Tuning a minibinder against a bacterial acetyltransferase

A lone phenylalanine sits on a loop of our target, the only aromatic residue in a site that mixes aliphatic side chains with small polar and acidic ones. The target is a bifunctional nucleotide hexosamine acetyltransferase / isomerase from Pseudomonadota, possibly just one domain of it, and the binder is a helical protein of 71 residues. Every structure and outcome here is a computed prediction, and none comes from an assay.

Target sequence: MIHPEAAIHPQALVDGVAIGARTVVWQFATVILGTRIGEDCSVGASAVLSGPRFGNRCKISSGVVMGPGFWVGDDVFVGPNVVLANDMWPEVSTEGYDDARLRGGKRFAVVIEDGVSIGANAVVLPGVRVGKGSVIAAGAVVDRNVPDGFLFRRNGYLSEVPQDRRQKRMRLVDQC

Starting binder: SRARYRAIADEYARGFGLTDPQVQRILEPVVNAFAKVSAGLDPELQRVLDREYGNLVAHILRGLREEREAS

Computed backbone of the complex, before any changes:
């Protein structure tokens, strides 16, 4: 269900998805297989979104690759070429991929809370929750939960995000 | 490594019967992203990434095949 006010580039592939008002999908992006995107988002050129769910006002940069099993909140920035891992089983010869379980289930492989910023070329591994307003450094491999308002450094160390940036990322929408 | 990820994607695409240029265009950013993030990973994390890569490529190809068969 693609809102009439969404702007889909003619060279993008968009099929079997839900896209909200004023969201823009740029050239050569692929948005397929049950992906859900809210309002006022942007999907960068050549991004591949196959099953994730996004809230509102997210910016998904060029070359981002996301599979199913991602729940992403509002006001999230996903930097270029970010890869999000989601499935542990080989699927070439099996029945195993279950899009209905990922879309209709209560389990998500990864949760990215409101106001998170993910730097270029980062990897987020399955089973991770990235807390509200957190920042993932460029090139980081996120292999564990990140508390609200923390910076996950490339070397894996955590430190608090500077207070002024953290306040901006902790939005009122999470009060609902 | 980009060459390795490309070879794996091509093998999957052949297995699904989806070797046309449109499919190659769709998979190219996947190859590029995984190649970039795989640089410098320790062997255990590399194995995890490779498994997830294969699963994602197969997931995309399966979905594209189903869409074409439904048309």
């Amino acid at each position: 269900m693609i809102h009439p006010e969404a702007a889909i580039h003619p060279q993008a592939l968009v099929d079997g998805v839900a896209i909200g008002a004023r969201t823009v999908v740029w050239q050569f992006a692929t948005v397929i297989l049950g992906t859900r995107i809210g309002e006022d988002c942007s999907v960068g050129a050549s991004a591949v979104l196959s099953g994730p769910r996004f809230g509102n006002r997210c910016k998904i940069s060029s070359g981002v690759v996301m599979g199913p099993g991602f729940w992403v909140g509002d006001d999230v920035f996903v930097g270029p070429n970010v890869v999000l891992a989601n499935d542990m089983w080989p699927e070439v010869s099996t029945e195993g991929y279950d899009d209905a379980r990922l879309r209709g289930g209560k389990r998500f492989a990864v949760v990215i809370e409101d106001g998170v910023s993910i730097g270029a070329n980062a990897v987020v591994l399955p089973g991770v929750r990235v807390g509200k307003g957190s920042v993932i450094a460029a090139g980081a491999v996120v292999d564990r939960n990140v508390p609200d308002g923390f910076l996950f450094r490339r070397n894996g160390y955590l430190s608090e995000v500077p207070q002024d940036r953290r306040q901006k990322r902790m939005r009122l929408v999470d009060q609902c | 490594s980009r060459a390795r990820y490309r070879a794996i994607a091509d093998e999957y695409a052949r297995g699904f019967g989806l070797t046309d240029p449109q499919v190659q265009r769709i998979l190219e950013p996947v190859v590029n992203a995984f190649a970039k993030v795989s640089a410098g990973l320790d062997p255990e994390l590399q194995r995890v990434l490779d498994r997830e890569y294969g699963n994602l490529v197969a997931h995309i190809l399966r979905g594209l095949r189903e869409e074409r068969e439904a048309s």

Each round makes substitutions in the parent sequence, meaning the best design so far, and is judged against it. Substitutions are always in the binder. At the outset, the model cannot place the binder on the target with any confidence.

1. Is F34L+V37T predicted to weaken or strengthen the binder's association with the target? Result: It does neither. Both substitutions are in helix 2, where an aromatic ring becomes a smaller aliphatic group and a valine trades a methyl for a hydroxyl. The binder has no reliable placement before or after, so the tie says little about either position. The parent sequence stays.

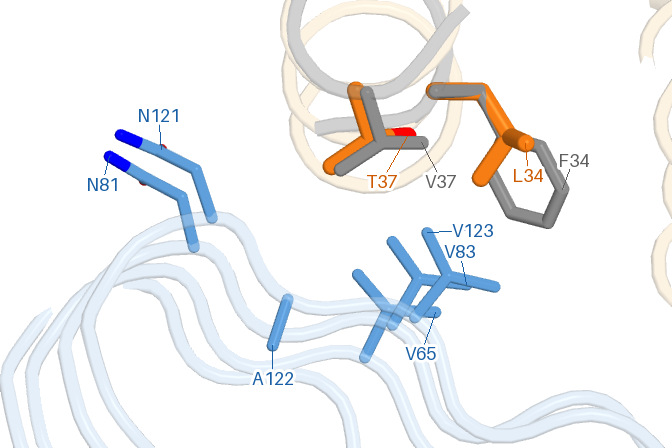
F34L+V37T near target V65, V83, N121 and V123, with old side chains in gray, new ones in orange and target residues in blue. Here and below, any dashes link polar atoms that lie close in one sampled model; only those that persist from model to model count as bonds in the text.

2. Does R25K+F34T favour or disfavour binding in the model? Result: It disfavours binding. In helix 2, lysine keeps the positive charge at position 25, while threonine gives up most of the hydrophobic surface at 34. Neither design docks convincingly, so no contacts can explain the drop, and both substitutions are discarded.

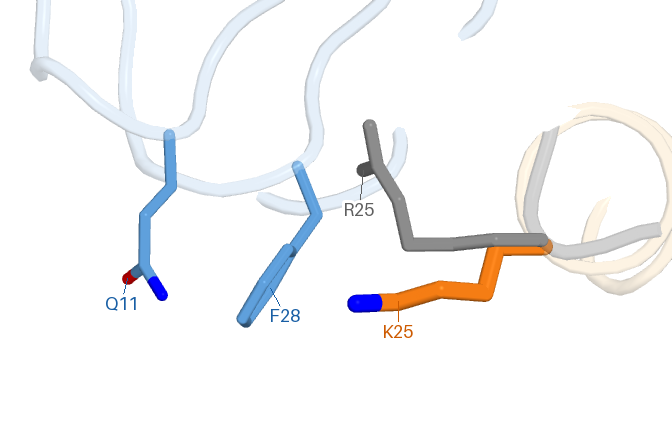
R25K beside target Q11 and F28.

3. Will the target be bound less tightly after E67Q, by prediction? Result: No, far more tightly. The binder now settles into a credible position, with Q67, near the end of helix 3, resting against target L33. Glutamine has much the same shape as glutamate but no charge. A plausible reading is that it is easier to lay against a leucine and avoids repulsion from nearby target D15. E67Q enters the parent sequence.

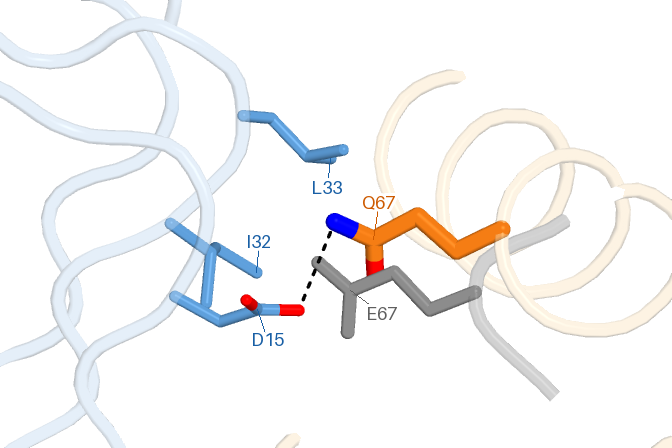
E67Q with target D15, I32 and L33.

4. Does L49W weaken or strengthen the predicted association? Result: It weakens it greatly. Binder L49, in helix 3, only grazes target V123, which might look like a gap to fill. With tryptophan there, the model can no longer place the binder reliably. The rigid indole is probably too large for the space, and leucine stays.

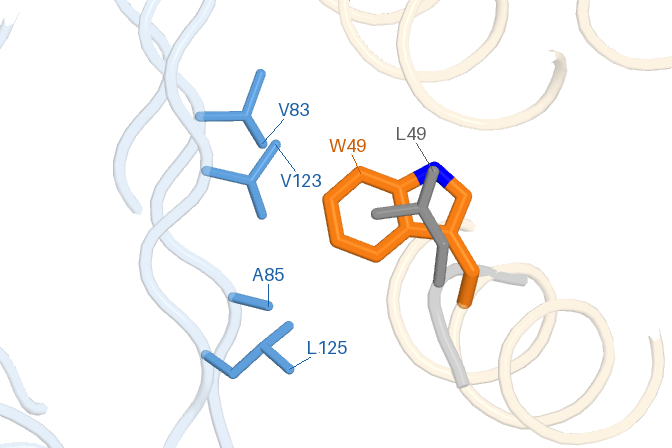
L49W among target V83, A85, V123 and L125.

5. Is F34Y+G63S expected to favour or disfavour binding? Result: It strongly disfavours binding. Binder F34 lies against target V83, whereas Y34 merely brushes target N86. In helix 3, binder G63 skims target L33, and S63 meets target L13 instead. Binder R25 and H59 pick up target F28 and L33, but binder I26, K36 and V37 lose target L13, N81 and N121, respectively. An added hydroxyl may suit the hydrophobic spot at 34 poorly, though the serine could also be responsible. Neither is kept.

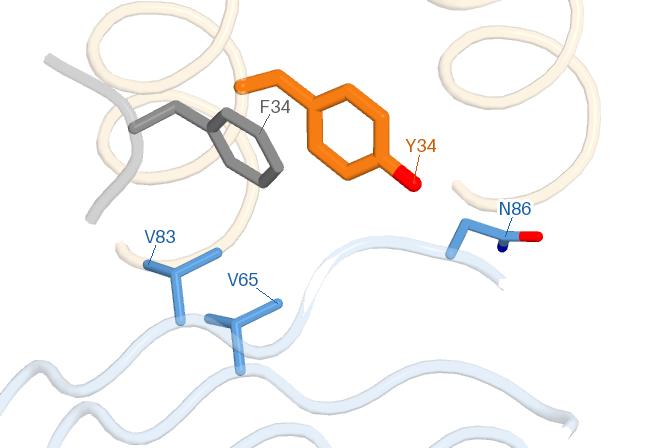
F34Y near target V65, V83 and N86.

6. Will the modelled binding be less tight after R51K+N55T? Result: Yes, less tight. In helix 3, binder R51 has no lasting contact and N55 lightly touches target N86 and D87. Their replacements find new partners, K51 against target W89 and T55 against target M88, while binder K36 loses target N81. That loss, or threonine's poor fit in a helix, may outweigh the new contacts. The parent sequence is unchanged.

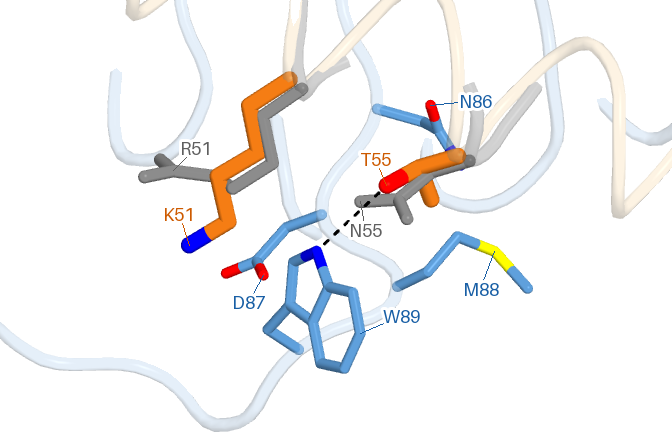
R51K+N55T along target N86, D87, M88 and W89.

7. Does Q22A+A33D weaken or strengthen the computed association? Result: It weakens it sharply. In helix 2 of the parent sequence, Q22 has a glancing contact with target L13 and A33 sits against target V65. The variant has no dependable docking position. Pressing a charged aspartate onto a valine is the likelier cause, because a carboxylate is costly to strip of water, but the two substitutions are not tested apart. Both are dropped.

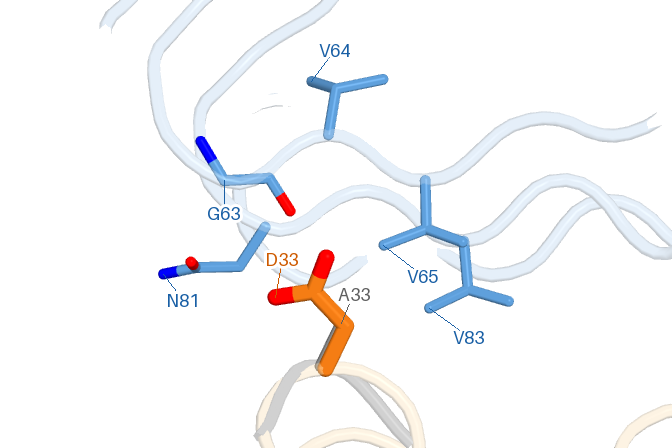
A33D, with the variant overlaid on the parent sequence's pose, near target G63, V65, N81 and V83.

8. Does the model find that P29S+L45R favours or disfavours binding? Result: It favours binding. Binder P29, in helix 2, lies against target S46 and V48, while S29 forms a hydrogen bond to the backbone of target S46. In helix 3, R45 keeps the leucine's contact with target V141 and adds a salt bridge to target D143. Arginine suits such a spot, with a hydrocarbon stem for the valine and a charged tip for the acid. Binder Q22 and R25 also settle against target L13 and F28, and binder I26 moves from target L13 to V48. Either substitution could account for the gain, and both are carried forward.

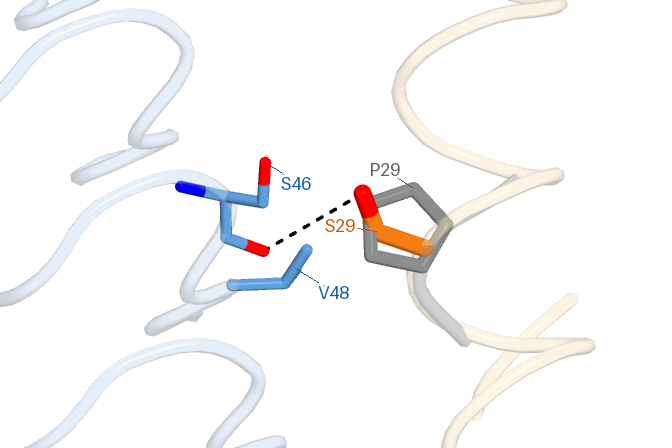
P29S beside target S46 and V48.

9. Is the target predicted to be bound less tightly after L64F? Result: Yes, less tightly. Binder L64, in helix 3, rests on target I32. Phenylalanine keeps that contact and also reaches target L13, and binder Q67 gains a hydrogen bond to target D15. These contacts do not explain the decline. Leucine is retained.

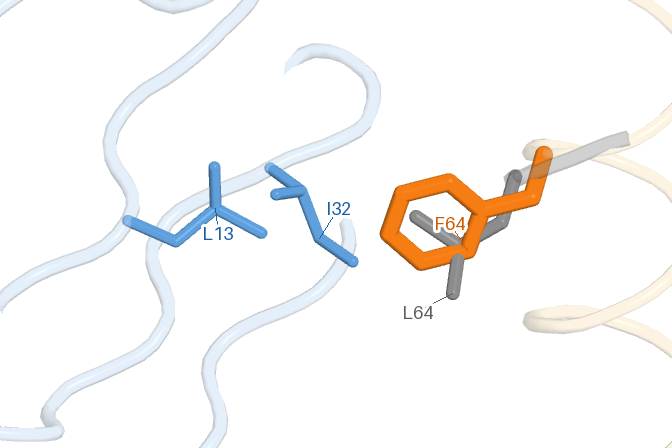
L64F with target L13 and I32.

10. Does E52Q+Y53H weaken or strengthen the association in the model? Result: It strengthens it. Binder E52, in helix 3, lies along target A85, N86 and D87 and forms hydrogen bonds to the backbone of the latter two, but this puts its negative charge close to that of D87. Q52 keeps the backbone bonds and the packing against A85 and D87, without the charge conflict. Position 53 makes no persistent contact as tyrosine or histidine. Relief of repulsion is the natural inference, although a contribution from Y53H cannot be excluded. Both join the parent sequence.

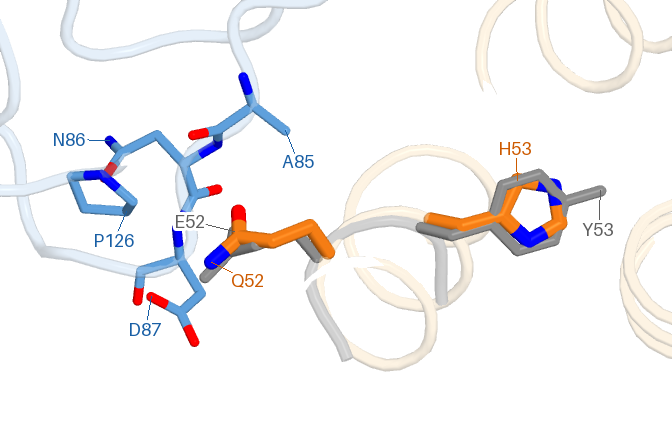
E52Q+Y53H near target A85, N86, D87 and P126.

11. Is S29N+R47E predicted to favour or disfavour binding? Result: It does neither. Binder N29 still touches target S46, but its hydrogen bond goes to the backbone of target F28, and binder I26 loses target V48. Position 47, in helix 3, stays clear of the target with either charge. One backbone bond seems to stand in for another, and the parent sequence stays.

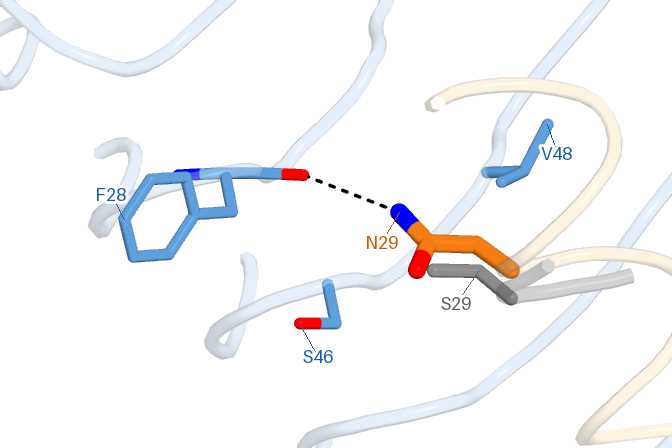
S29N among target F28, S46 and V48.

12. Should we expect the target to be bound less tightly after R51M+Q52D? Result: Yes, less tightly. Binder position 51 has no stable partner as arginine or methionine. D52 keeps only the contact with target A85, losing glutamine's packing against target D87 and its hydrogen bonds to the backbone of N86 and D87. Aspartate is probably too short, and it returns a negative charge to an acidic neighbourhood. The loss of R51 may matter too, and neither substitution is kept.

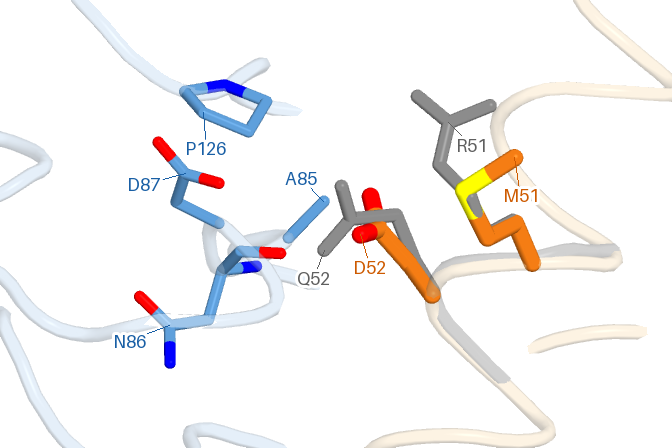
R51M+Q52D near target A85, N86, D87 and P126.

13. Does V37Y weaken or strengthen the predicted association? Result: It weakens it greatly. Binder V37, in helix 2, nestles against target V83, N121 and V123. Tyrosine keeps these partners, adds target A122, and forms hydrogen bonds to the backbone of target N81, N121 and A122. The contacts alone would suggest a gain, so the cause is unclear, though the large ring may crowd a spot that fits valine. V37 stays.

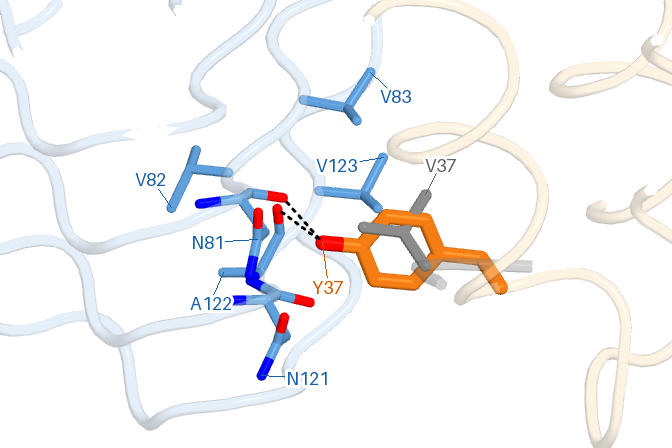
V37Y with target N81, V83, N121, A122 and V123.

14. Does I26V+L56P favour or disfavour the computed binding? Result: It strongly disfavours binding. Binder I26, in helix 2, touches target T30 and V48, while the shorter valine reaches only V48. The faint contacts of binder L56 with target V65 and G67 vanish with proline, and the whole binder shifts. Binder V30 loses target V65, Q52 loses target A85, and H59 gives up a hydrogen bond to target S50 while gaining contact with target L33. A proline distorting the middle of helix 3 is the likelier cause, though it is not tested alone. Both are discarded.

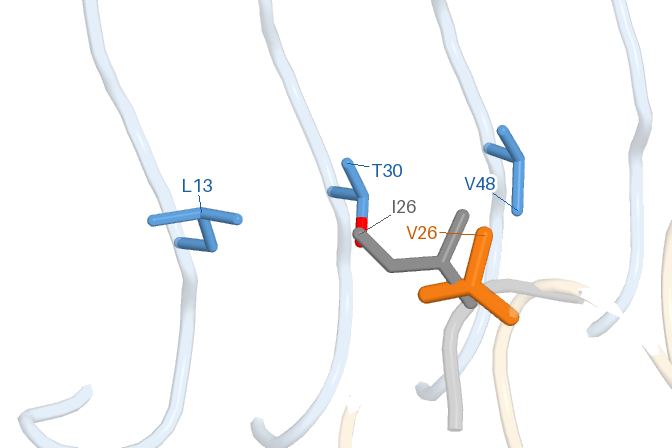
I26V near target L13, T30 and V48.

15. Will the target be bound less tightly after S29N+N32D, according to the model? Result: No, about equally tightly. This time binder N29 leans on target S46 and bonds to its backbone, as serine does. Position 32, also in helix 2, has no lasting contact in either form. The interface looks much the same, and the parent sequence stays.

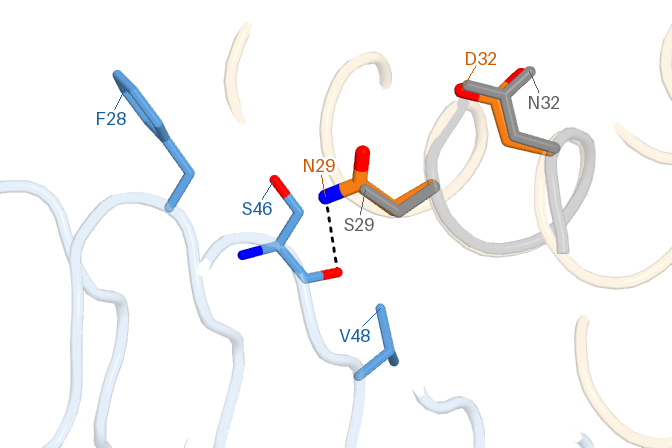
S29N+N32D with target F28, S46 and V48.

The best design overall comes from round 10 and carries P29S+L45R+E52Q+Y53H+E67Q. It is predicted to bind far better than the starting design, with a confidently modelled interface.

Final binder: SRARYRAIADEYARGFGLTDPQVQRILESVVNAFAKVSAGLDPERQRVLDRQHGNLVAHILRGLREQREAS

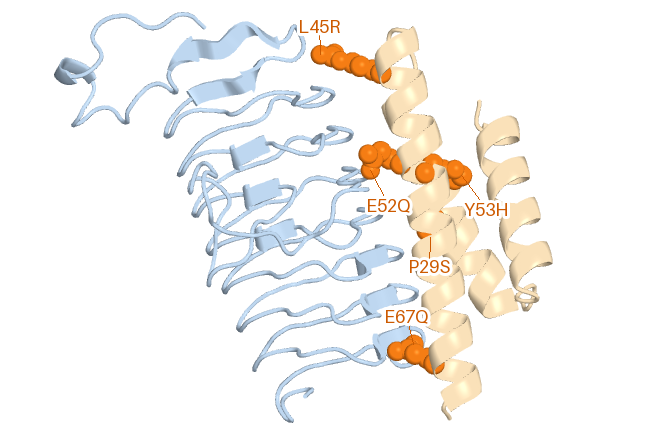
The whole final complex, with the target in pale blue, the binder in pale orange and side chains that differ from the start as orange spheres.

What does this target want? The predictions favour a binder whose helix 2 lays hydrophobic side chains along the target's own: I26 on target T30 and V48, V30 on V48 and V65, A33 on V65, F34 on V83, and V37 on V83, N121 and V123. Binder Q22, R25 and K36 flank this strip, meeting target L13, F28 and N81. Binder L41, in the loop, covers target V141, and L64, in helix 3, covers target I32.

Around that core, the predictions favour well-matched polar groups. Neutral glutamine suits binder positions 67 and 52, near target D15 and D87, with E67Q the only gain traced to a single substitution. Binder R45 pairs with target D143, serine or asparagine at 29 can bond to the target's backbone, and H59 bonds to target S50 while resting on P68.

They disfavour larger aromatic residues at binder positions 37, 49 and 64, even where these add contacts. On the less direct evidence of paired substitutions, they also argue against an acid at 33 or 52, a hydroxyl-bearing residue at 34, and proline in the middle of helix 3.